# Designing a minibinder against an M67 family metallopeptidase

The target was an M67 family metallopeptidase from Acidobacteriota.

Target sequence: MSYTPKMKRAVRSRRKVYGQLLKHARRQPHRECCGILAGQDGLITQAFPAKNIAADPVRNYEIAPTEIVRLMEELRKRRLEFLGIYHSHPNWMDTNEPSPKDIALAHYSEAIYFIVTPRPYATAPIRAFSIRDRRAMELEIKILP

Starting binder sequence: MERDRDSARRRRRRSRADRLFLAILRDLIRYLLKAQGQGASSDEVEELRQMFVDVILDYLKRR

Predicted complex (target, then binder):
Amino acid sequence: MSYTPKMKRAVRSRRKVYGQLLKHARRQPHRECCGILAGQDGLITQAFPAKNIAADPVRNYEIAPTEIVRLMEELRKRRLEFLGIYHSHPNWMDTNEPSPKDIALAHYSEAIYFIVTPRPYATAPIRAFSIRDRRAMELEIKILP
Amino acid sequence: MERDRDSARRRRRRSRADRLFLAILRDLIRYLLKAQGQGASSDEVEELRQMFVDVILDYLKRR
Repeated sequence: MSYTPKMKRAVRSRRKVYGQLLKHARRQPHRECCGILAGQDGLITQAFPAKNIAADPVRNYEIAPTEIVRLMEELRKRRLEFLGIYHSHPNWMDTNEPSPKDIALAHYSEAIYFIVTPRPYATAPIRAFSIRDRRAMELEIKILP
Repeated sequence: MERDRDSARRRRRRSRADRLFLAILRDLIRYLLKAQGQGASSDEVEELRQMFVDVILDYLKRR
């Protein structure tokens, strides 16, 4: 296998937002939490938690499209861009990589998908992915103050 | 040359906005069809239909 070092694509986030995602997932570690990420010029500056309406929220997340619409209206009023979607993998899961279901259901190809584990002491408790054409590519998360 | 770069940036933002709009429309349509197949009330279906129309009209005003 040939090895060619590359710079990973990166996504930038305020430290406050990164902490908010962890806090949200850790408040409900046994079921999936979710929400959207917003900001300006590619910098994530705010998180907007959303209700998980999945029939089985222990193993799935779903944000109602009607809630997505209302959140997009709120972003426009605040002059924020929609940048991503986050959800958690509950503490019974061993990984914060996107599942095949996560990949199949990633309908917003322009969004960055953040996957959060509520597990304490995880070395990478939040990972970010671009998901397009049924493939996920991991992005480096750059934390800004 | 600088004018060309600014034009390219504006095109990318518009294209990204168009793709997001279409993704939202697709999800709303799927949601409406699912609700109808599950026997949603006429009030629920009407609310979804109105939201679908509002999303389209709002997008067209901004283009």

All structures and changes in binding described here were computed, not measured.

## The first helix and the target's acidic residues

The first mutant, D27E, altered binder Asp27, which lay against target Pro65, His107 and Tyr108 and hydrogen-bonded to the tyrosine. The short version: likely better binding, making this the current lead. Glu27 kept those neighbors without the hydrogen bond, and binder Tyr31 reached target Ile53. The extra methylene may have allowed a more comfortable fit.

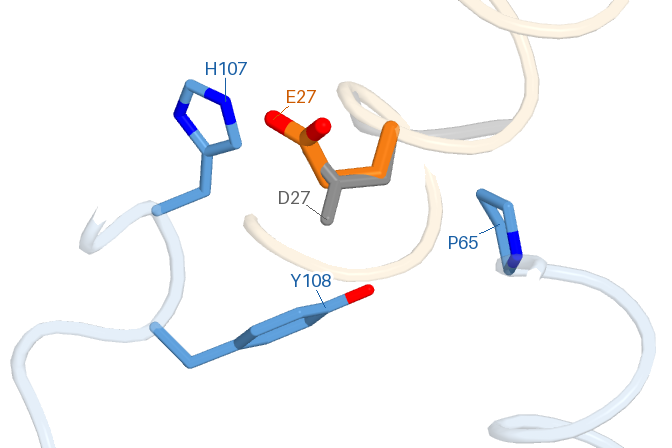
D27E beside target Pro65, His107 and Tyr108, with the old side chain gray, the new one orange and target residues blue. The close-ups each come from a single predicted structure, whose polar contacts are dashed; the description keeps to bonds found in a majority of the models.

R19E reversed the charge of binder Arg19, which formed a salt bridge with target Glu110. Due to this mutation, the predicted interaction was undermined, and the current lead stood. Glu19 only grazed target Ser109 and Glu110, probably because attraction had become repulsion.

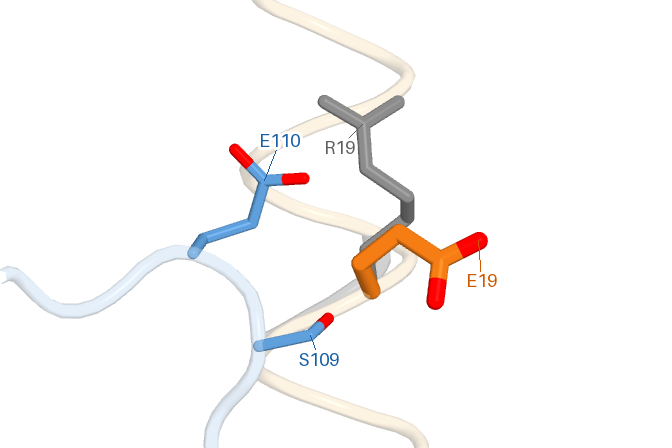
R19E beside target Ser109 and Glu110.

R13K+K34R exchanged basic residues: binder Arg13 brushed target Asp41, and Lys34 paired with target Glu62. Per the model, the mutant probably enhanced recognition, and it became the current lead. Lys13 formed a salt bridge with target Glu81, while Arg34 kept the one with Glu62. Either pairing could have supplied the gain.

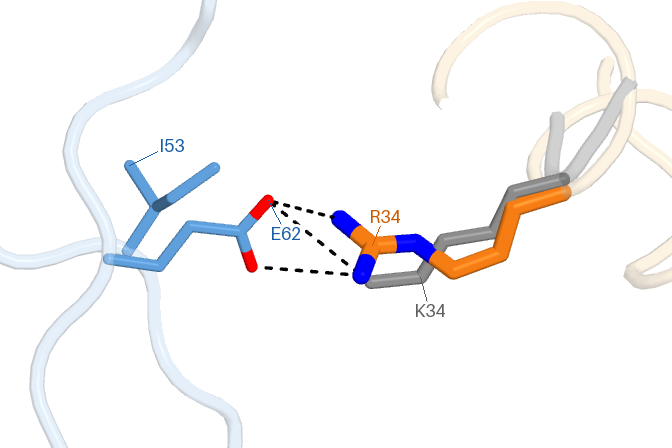
K34R beside target Ile53 and Glu62.

In R16N+R62Y, binder Arg16 had hydrogen-bonded to the target backbone at Phe82 and Glu110 and paired with the Glu110 carboxylate; Arg62 had rested against target Arg76. The predicted result was weaker binding, so neither mutation was kept. Both replacements made only glancing contact. Short, neutral asparagine plausibly could not replace arginine's network, although Tyr62 may also have contributed.

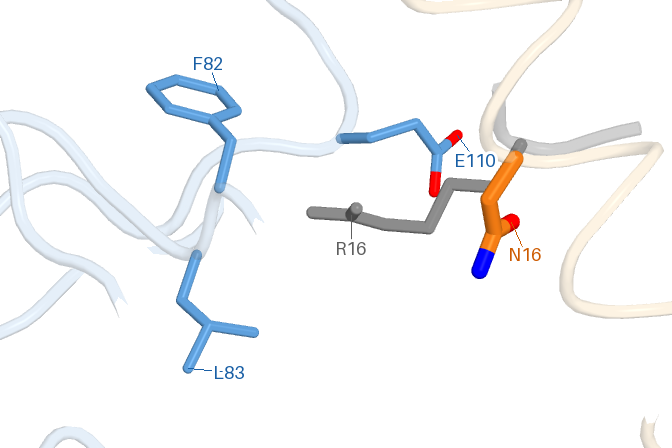
R16N beside target Phe82, Leu83 and Glu110.

R9Y+R16K+R34I+L48V changed binder Arg16 and Arg34, partners of target Glu110 and Glu62, along with Arg9, which had no stable contact, and Leu48, which skimmed target Thr66. The modelled interaction was severely undermined, and the mutant was dropped. No reliable binding arrangement emerged. Isoleucine cannot form a salt bridge, and lysine offers fewer hydrogen-bond donors than arginine, but the cause was not isolated.

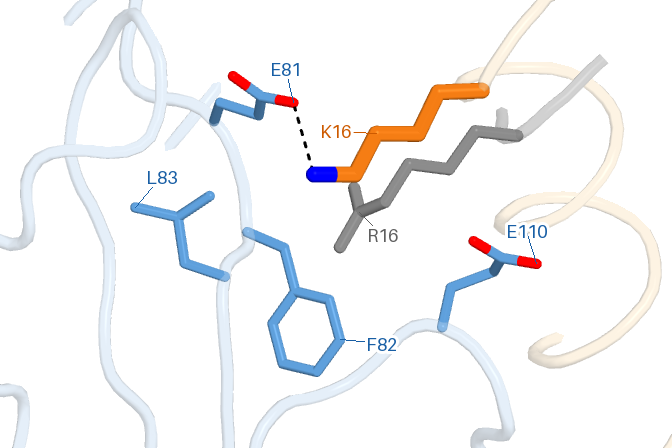
R16K beside target Glu81, Phe82, Leu83 and Glu110.

## The surface around target Pro65

I24W+E27Y enlarged binder Ile24, which touched target Ile68, and Glu27, which touched target Pro65, His107 and Tyr108. Per the model, the pair probably impaired recognition greatly, and it was rejected. Trp24 spread across target Pro65, Ile68 and Val69, and Tyr27 hydrogen-bonded to target Glu62 and the Ile63 backbone. However, Tyr27 left target Tyr108 and binder Arg16 lost its salt bridge, suggesting that the bulky rings displaced the helix.

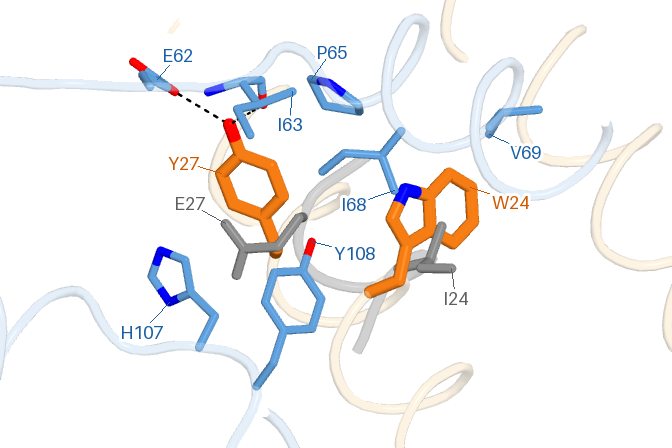
I24W+E27Y beside target Glu62, Ile63, Pro65, Ile68, Val69, His107 and Tyr108.

R9N+R19E+L20K+E27D altered the binder's noncontacting Arg9, Arg19 at target Glu110, Leu20 on target Phe82, and Glu27 beside target Pro65. In short, binding was likely much worse, and the current lead remained. The complex could not be modelled with confidence. The mutant combined two individually unfavorable residues, Glu19 and Asp27, with a charge at a hydrophobic contact.

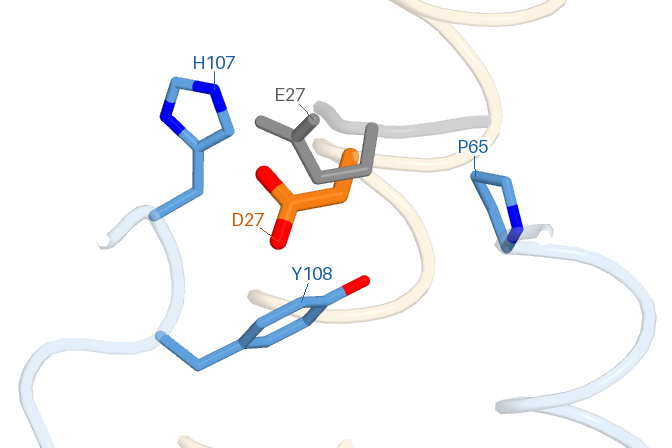
E27D, overlaid on the earlier design's pose, beside target Pro65, His107 and Tyr108.

Y31F removed the hydroxyl from binder Tyr31, which packed against target Ile53, Pro65 and Thr66. The predicted interaction was essentially undisturbed, and the current lead kept tyrosine. Phe31 retained those contacts and added target Ala64, so the ring seemed to matter more than its hydroxyl.

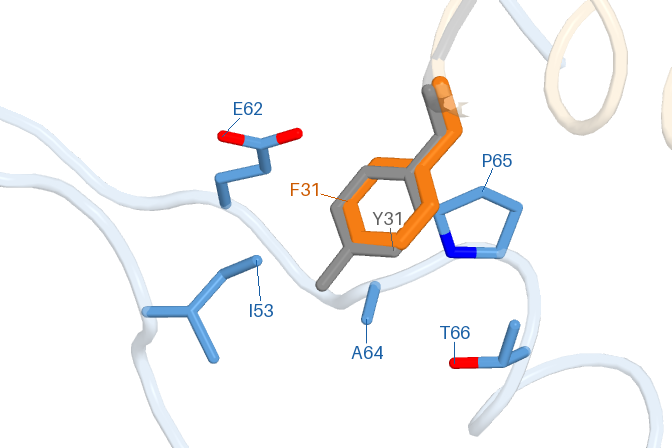
Y31F beside target Ile53, Glu62, Ala64, Pro65 and Thr66.

E27P+M51I replaced binder Glu27, beside target Pro65, His107 and Tyr108, and Met51, which covered target Thr66 and Val69 from the second helix. Per the model, recognition probably suffered heavily, and both mutations were discarded. Pro27 lost Tyr108 and Ile51 lost Val69. Proline may have distorted the helix, and isoleucine lacks methionine's reach.

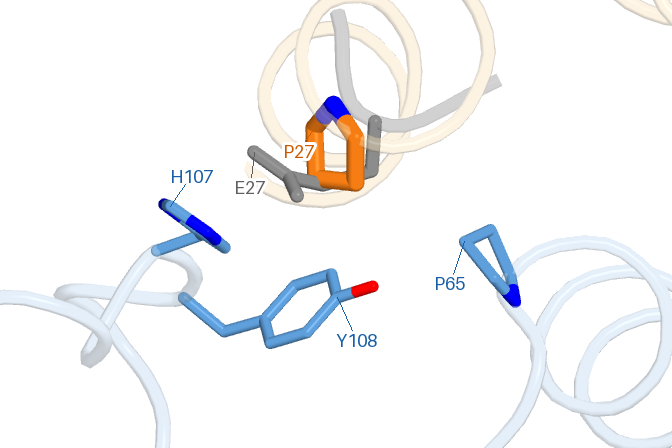
E27P beside target Pro65, His107 and Tyr108.

L20V+R26L+Y31H+R34Q changed binder Leu20 on target Phe82, Arg26 at the edge of target His107, Tyr31 on target Ile53, Pro65 and Thr66, and Arg34 at target Glu62. The verdict was much weaker predicted binding, leaving the current lead in place. Val20 held Phe82 and added target Glu110, but His31 retained only Pro65, and Leu26 and Gln34 made no lasting contact. Reduced ring packing and the missing salt bridge were plausible causes.

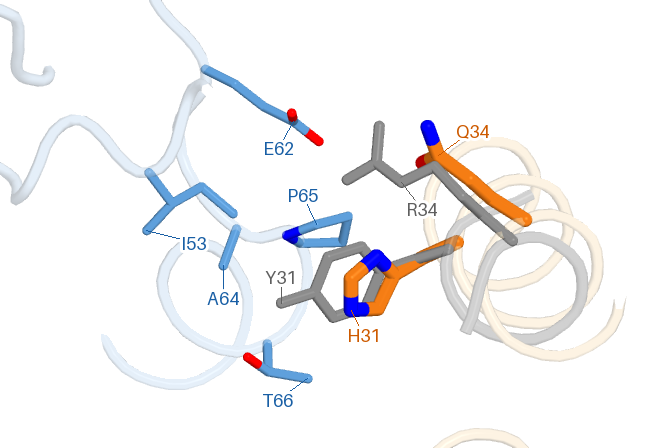
Y31H+R34Q beside target Ile53, Glu62, Ala64, Pro65 and Thr66.

M1P+R5D+L20I+Y31F altered binder Met1 and Arg5, neither in steady contact, with Leu20 on target Phe82 and Tyr31 on the Pro65 patch. Due to these mutations, the modelled interaction was reinforced, and all four entered the current lead. Ile20 added target Glu110 and Phe31 added target Ala64, while Pro1 and Asp5 stayed unengaged. Since Y31F alone had been neutral, the gain presumably required another mutation, perhaps through Ile20's packing or Asp5's favorable charge near the helix's amino terminus.

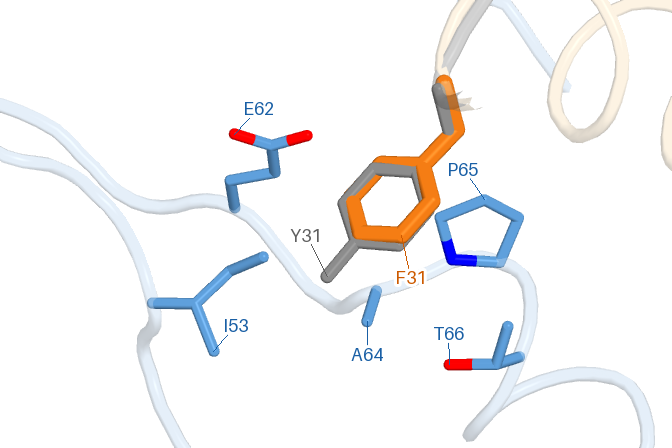
Y31F beside target Ile53, Glu62, Ala64, Pro65 and Thr66.

I24L+R30D+F31Y+R62S changed binder Ile24 on target Ile68, Arg30, hydrogen-bonded to target His107, Phe31 on the Pro65 patch, and Arg62 against target Arg76. Per the model, the set probably impaired recognition, and it was not retained. Leu24 gained target Pro65 and Val69, but Asp30 and Ser62 disengaged, Tyr31 missed target Ile53, and binder Arg16 lost its salt bridge. These losses apparently outweighed the added packing.

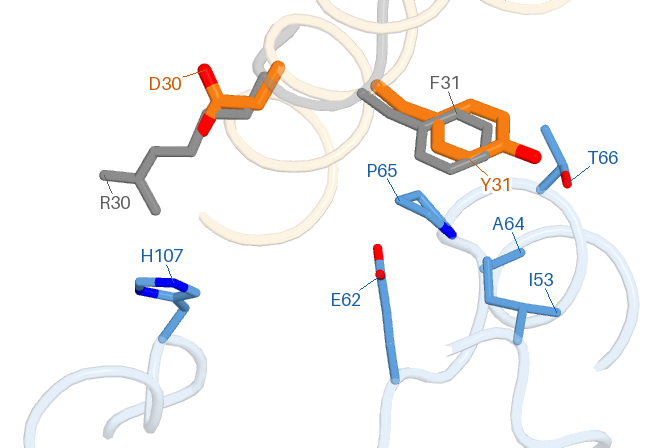
R30D+F31Y beside target Ile53, Glu62, Ala64, Pro65, Thr66 and His107.

F31M+R34K+M51V+R62K replaced binder Phe31 on the Pro65 patch, Arg34 at target Glu62, Met51 on target Thr66 and Val69, and Arg62 at target Arg76. The short version: likely far worse binding, so the current lead stayed. No dependable complex was obtained. Charges were conserved, so losing the ring and shortening residue 51 were reasonable, though unproven, explanations.

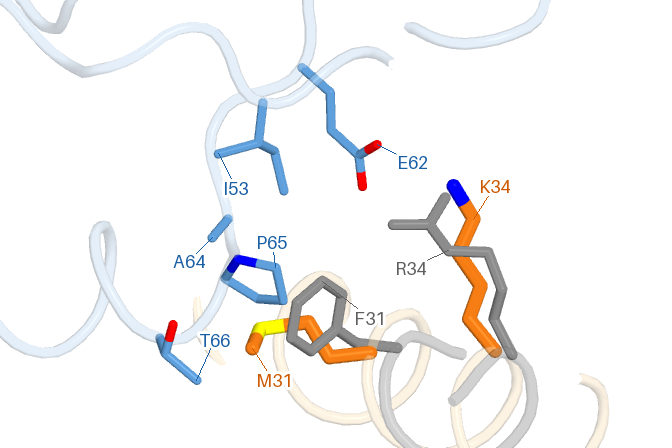
F31M+R34K, overlaid on the earlier design's pose, beside target Ile53, Glu62, Ala64, Pro65 and Thr66.

E27V placed a branched side chain where binder Glu27 met target Pro65, His107 and Tyr108. This mutation sharply undermined the predicted interaction and was rejected. Val27 lost Pro65, binder Arg16 lost its salt bridge, and binder Leu28 and Phe31 lost target Thr66 and Ala64, respectively. Valine, short and poorly suited to helices, may have shifted the whole helix.

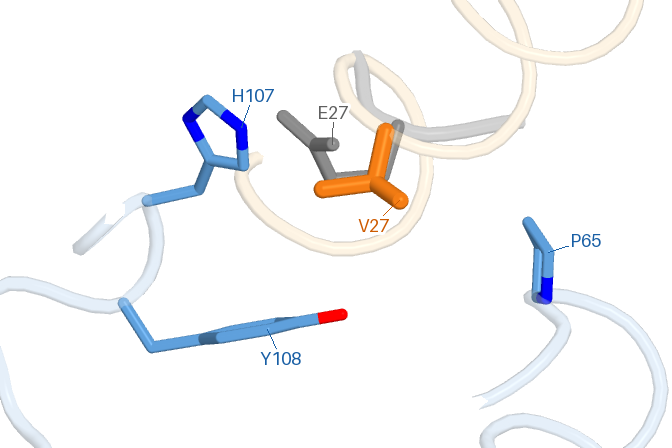
E27V beside target Pro65, His107 and Tyr108.

## The periphery and the central helix face

V45I enlarged binder Val45, a second-helix residue with no consistent target contact. Per the model, it probably left recognition intact, and the current lead was unchanged. Ile45 also stayed clear of the target, presumably explaining the indifference.

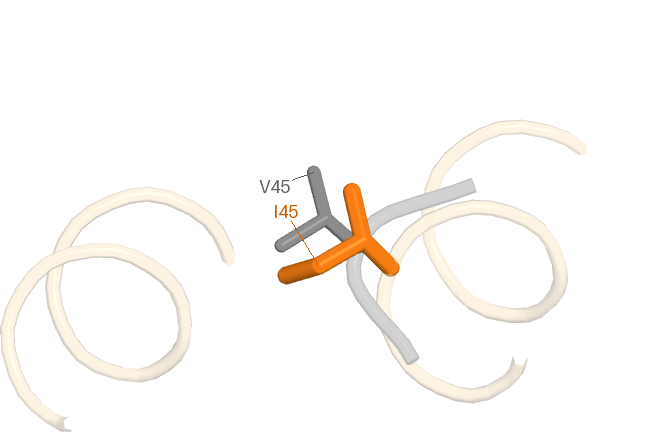
V45I, with no target residue close enough to draw.

K13E reversed the charge of binder Lys13, the partner of target Glu81. In brief, binding was likely unchanged, and lysine was retained. Glu13 made no stable contact, so this salt bridge appeared dispensable. That pointed toward K34R as the source of the earlier gain, without proving it.

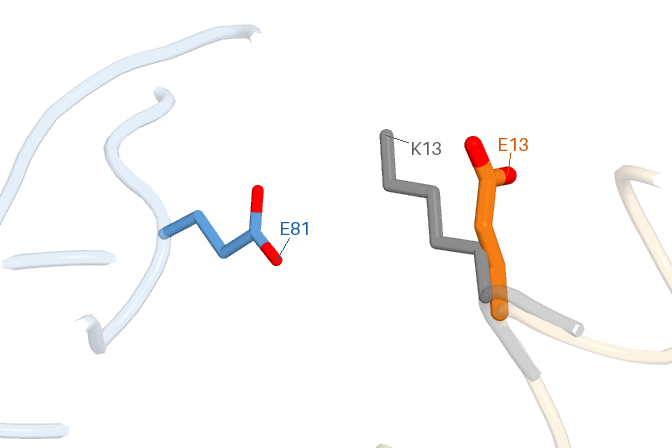
K13E beside target Glu81.

R16K+F31T changed binder Arg16, at target Phe82 and Glu110, and Phe31, on target Ile53, Ala64, Pro65 and Thr66. Due to this pair, the computed interaction was badly undermined, and the mutant was set aside. Its placement on the target was uncertain. Both ends of the binding face had probably been weakened, though their contributions could not be separated.

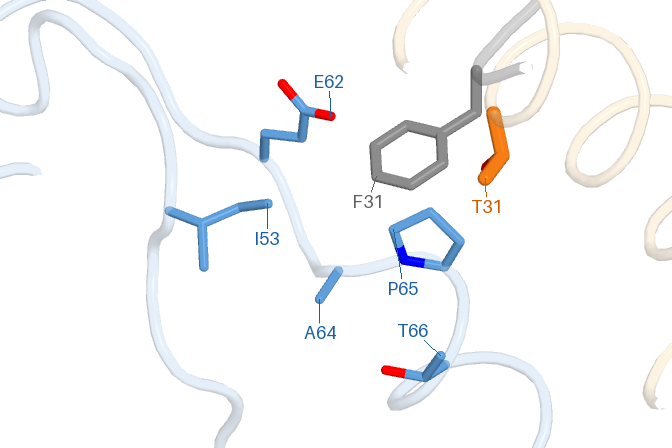
F31T beside target Ile53, Glu62, Ala64, Pro65 and Thr66.

E27G removed the binder side chain lying against target Pro65, His107 and Tyr108. Per the model, it probably impaired recognition, so glutamate stayed. Gly27 hardly reached Pro65, and binder Arg30 touched His107 without its hydrogen bond. The penalty was smaller than valine's, suggesting that an empty space was easier to tolerate than an ill-fitting side chain.

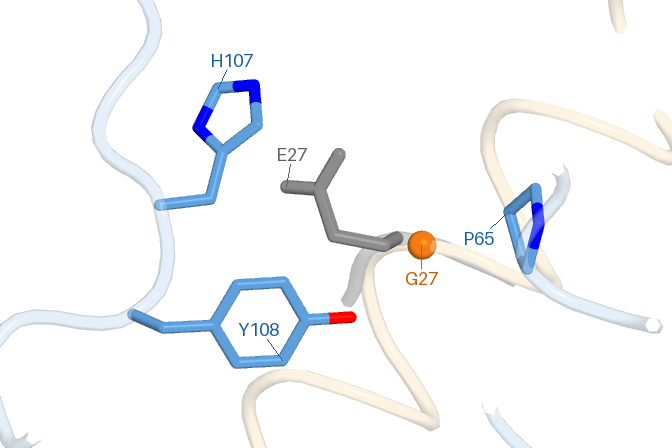
E27G beside target Pro65, His107 and Tyr108.

R9K+L48I altered the binder's noncontacting Arg9 and Leu48, which brushed target Thr66. The short version: likely no change, and neither mutation was adopted. Lys9 remained unengaged and Ile48 still skimmed Thr66, as expected of conservative changes at the margin.

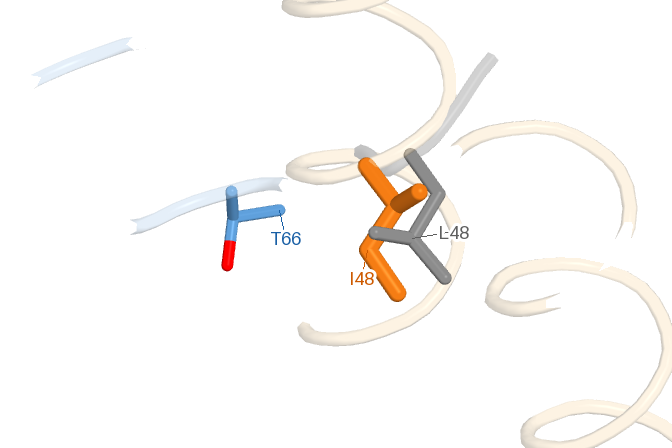
L48I beside target Thr66.

## The interface as a whole

The best design carried M1P+R5D+R13K+L20I+D27E+Y31F+K34R. It had a confidently modelled interface and was predicted to bind far better than the starting design.

Final binder sequence: PERDDDSARRRRKRSRADRIFLAILRELIRFLLRAQGQGASSDEVEELRQMFVDVILDYLKRR

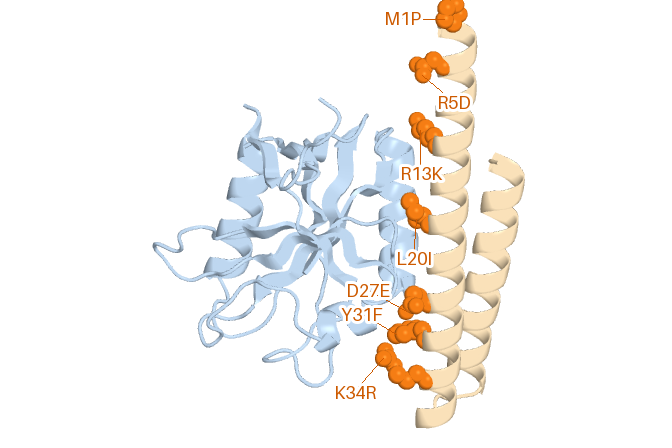
The final complex, with the target pale blue, the binder pale orange and side chains differing from the start as orange spheres.

The predictions favored a hydrophobic binder face bordered by arginines. At its center, Glu27 outperformed aspartate, valine and glycine against target Pro65, His107 and Tyr108. Position 31 suited phenylalanine or tyrosine over target Pro65 and Thr66. Binder Ile20 covered target Phe82, Ile24 met target Ile68, and Leu28, Met51 and Val55 gathered around target Val69.

Around this core, the favored designs paired binder Arg16 and Arg19 with target Glu110, Arg34 with target Glu62, Arg30 with target His107, and Asp58 with target Arg76. Of these, only Arg19 was mutated alone. Binder positions 9, 13, 45 and 48 tolerated modest changes or, at 13, charge reversal.

The predictions argued against an acid at binder position 19 and a short side chain at 27. On the weaker evidence of combined mutations, they also disfavored replacing Arg16, shortening Met51, placing proline at 27, crowding 24 and 27 with rings, and losing the six-membered ring at 31.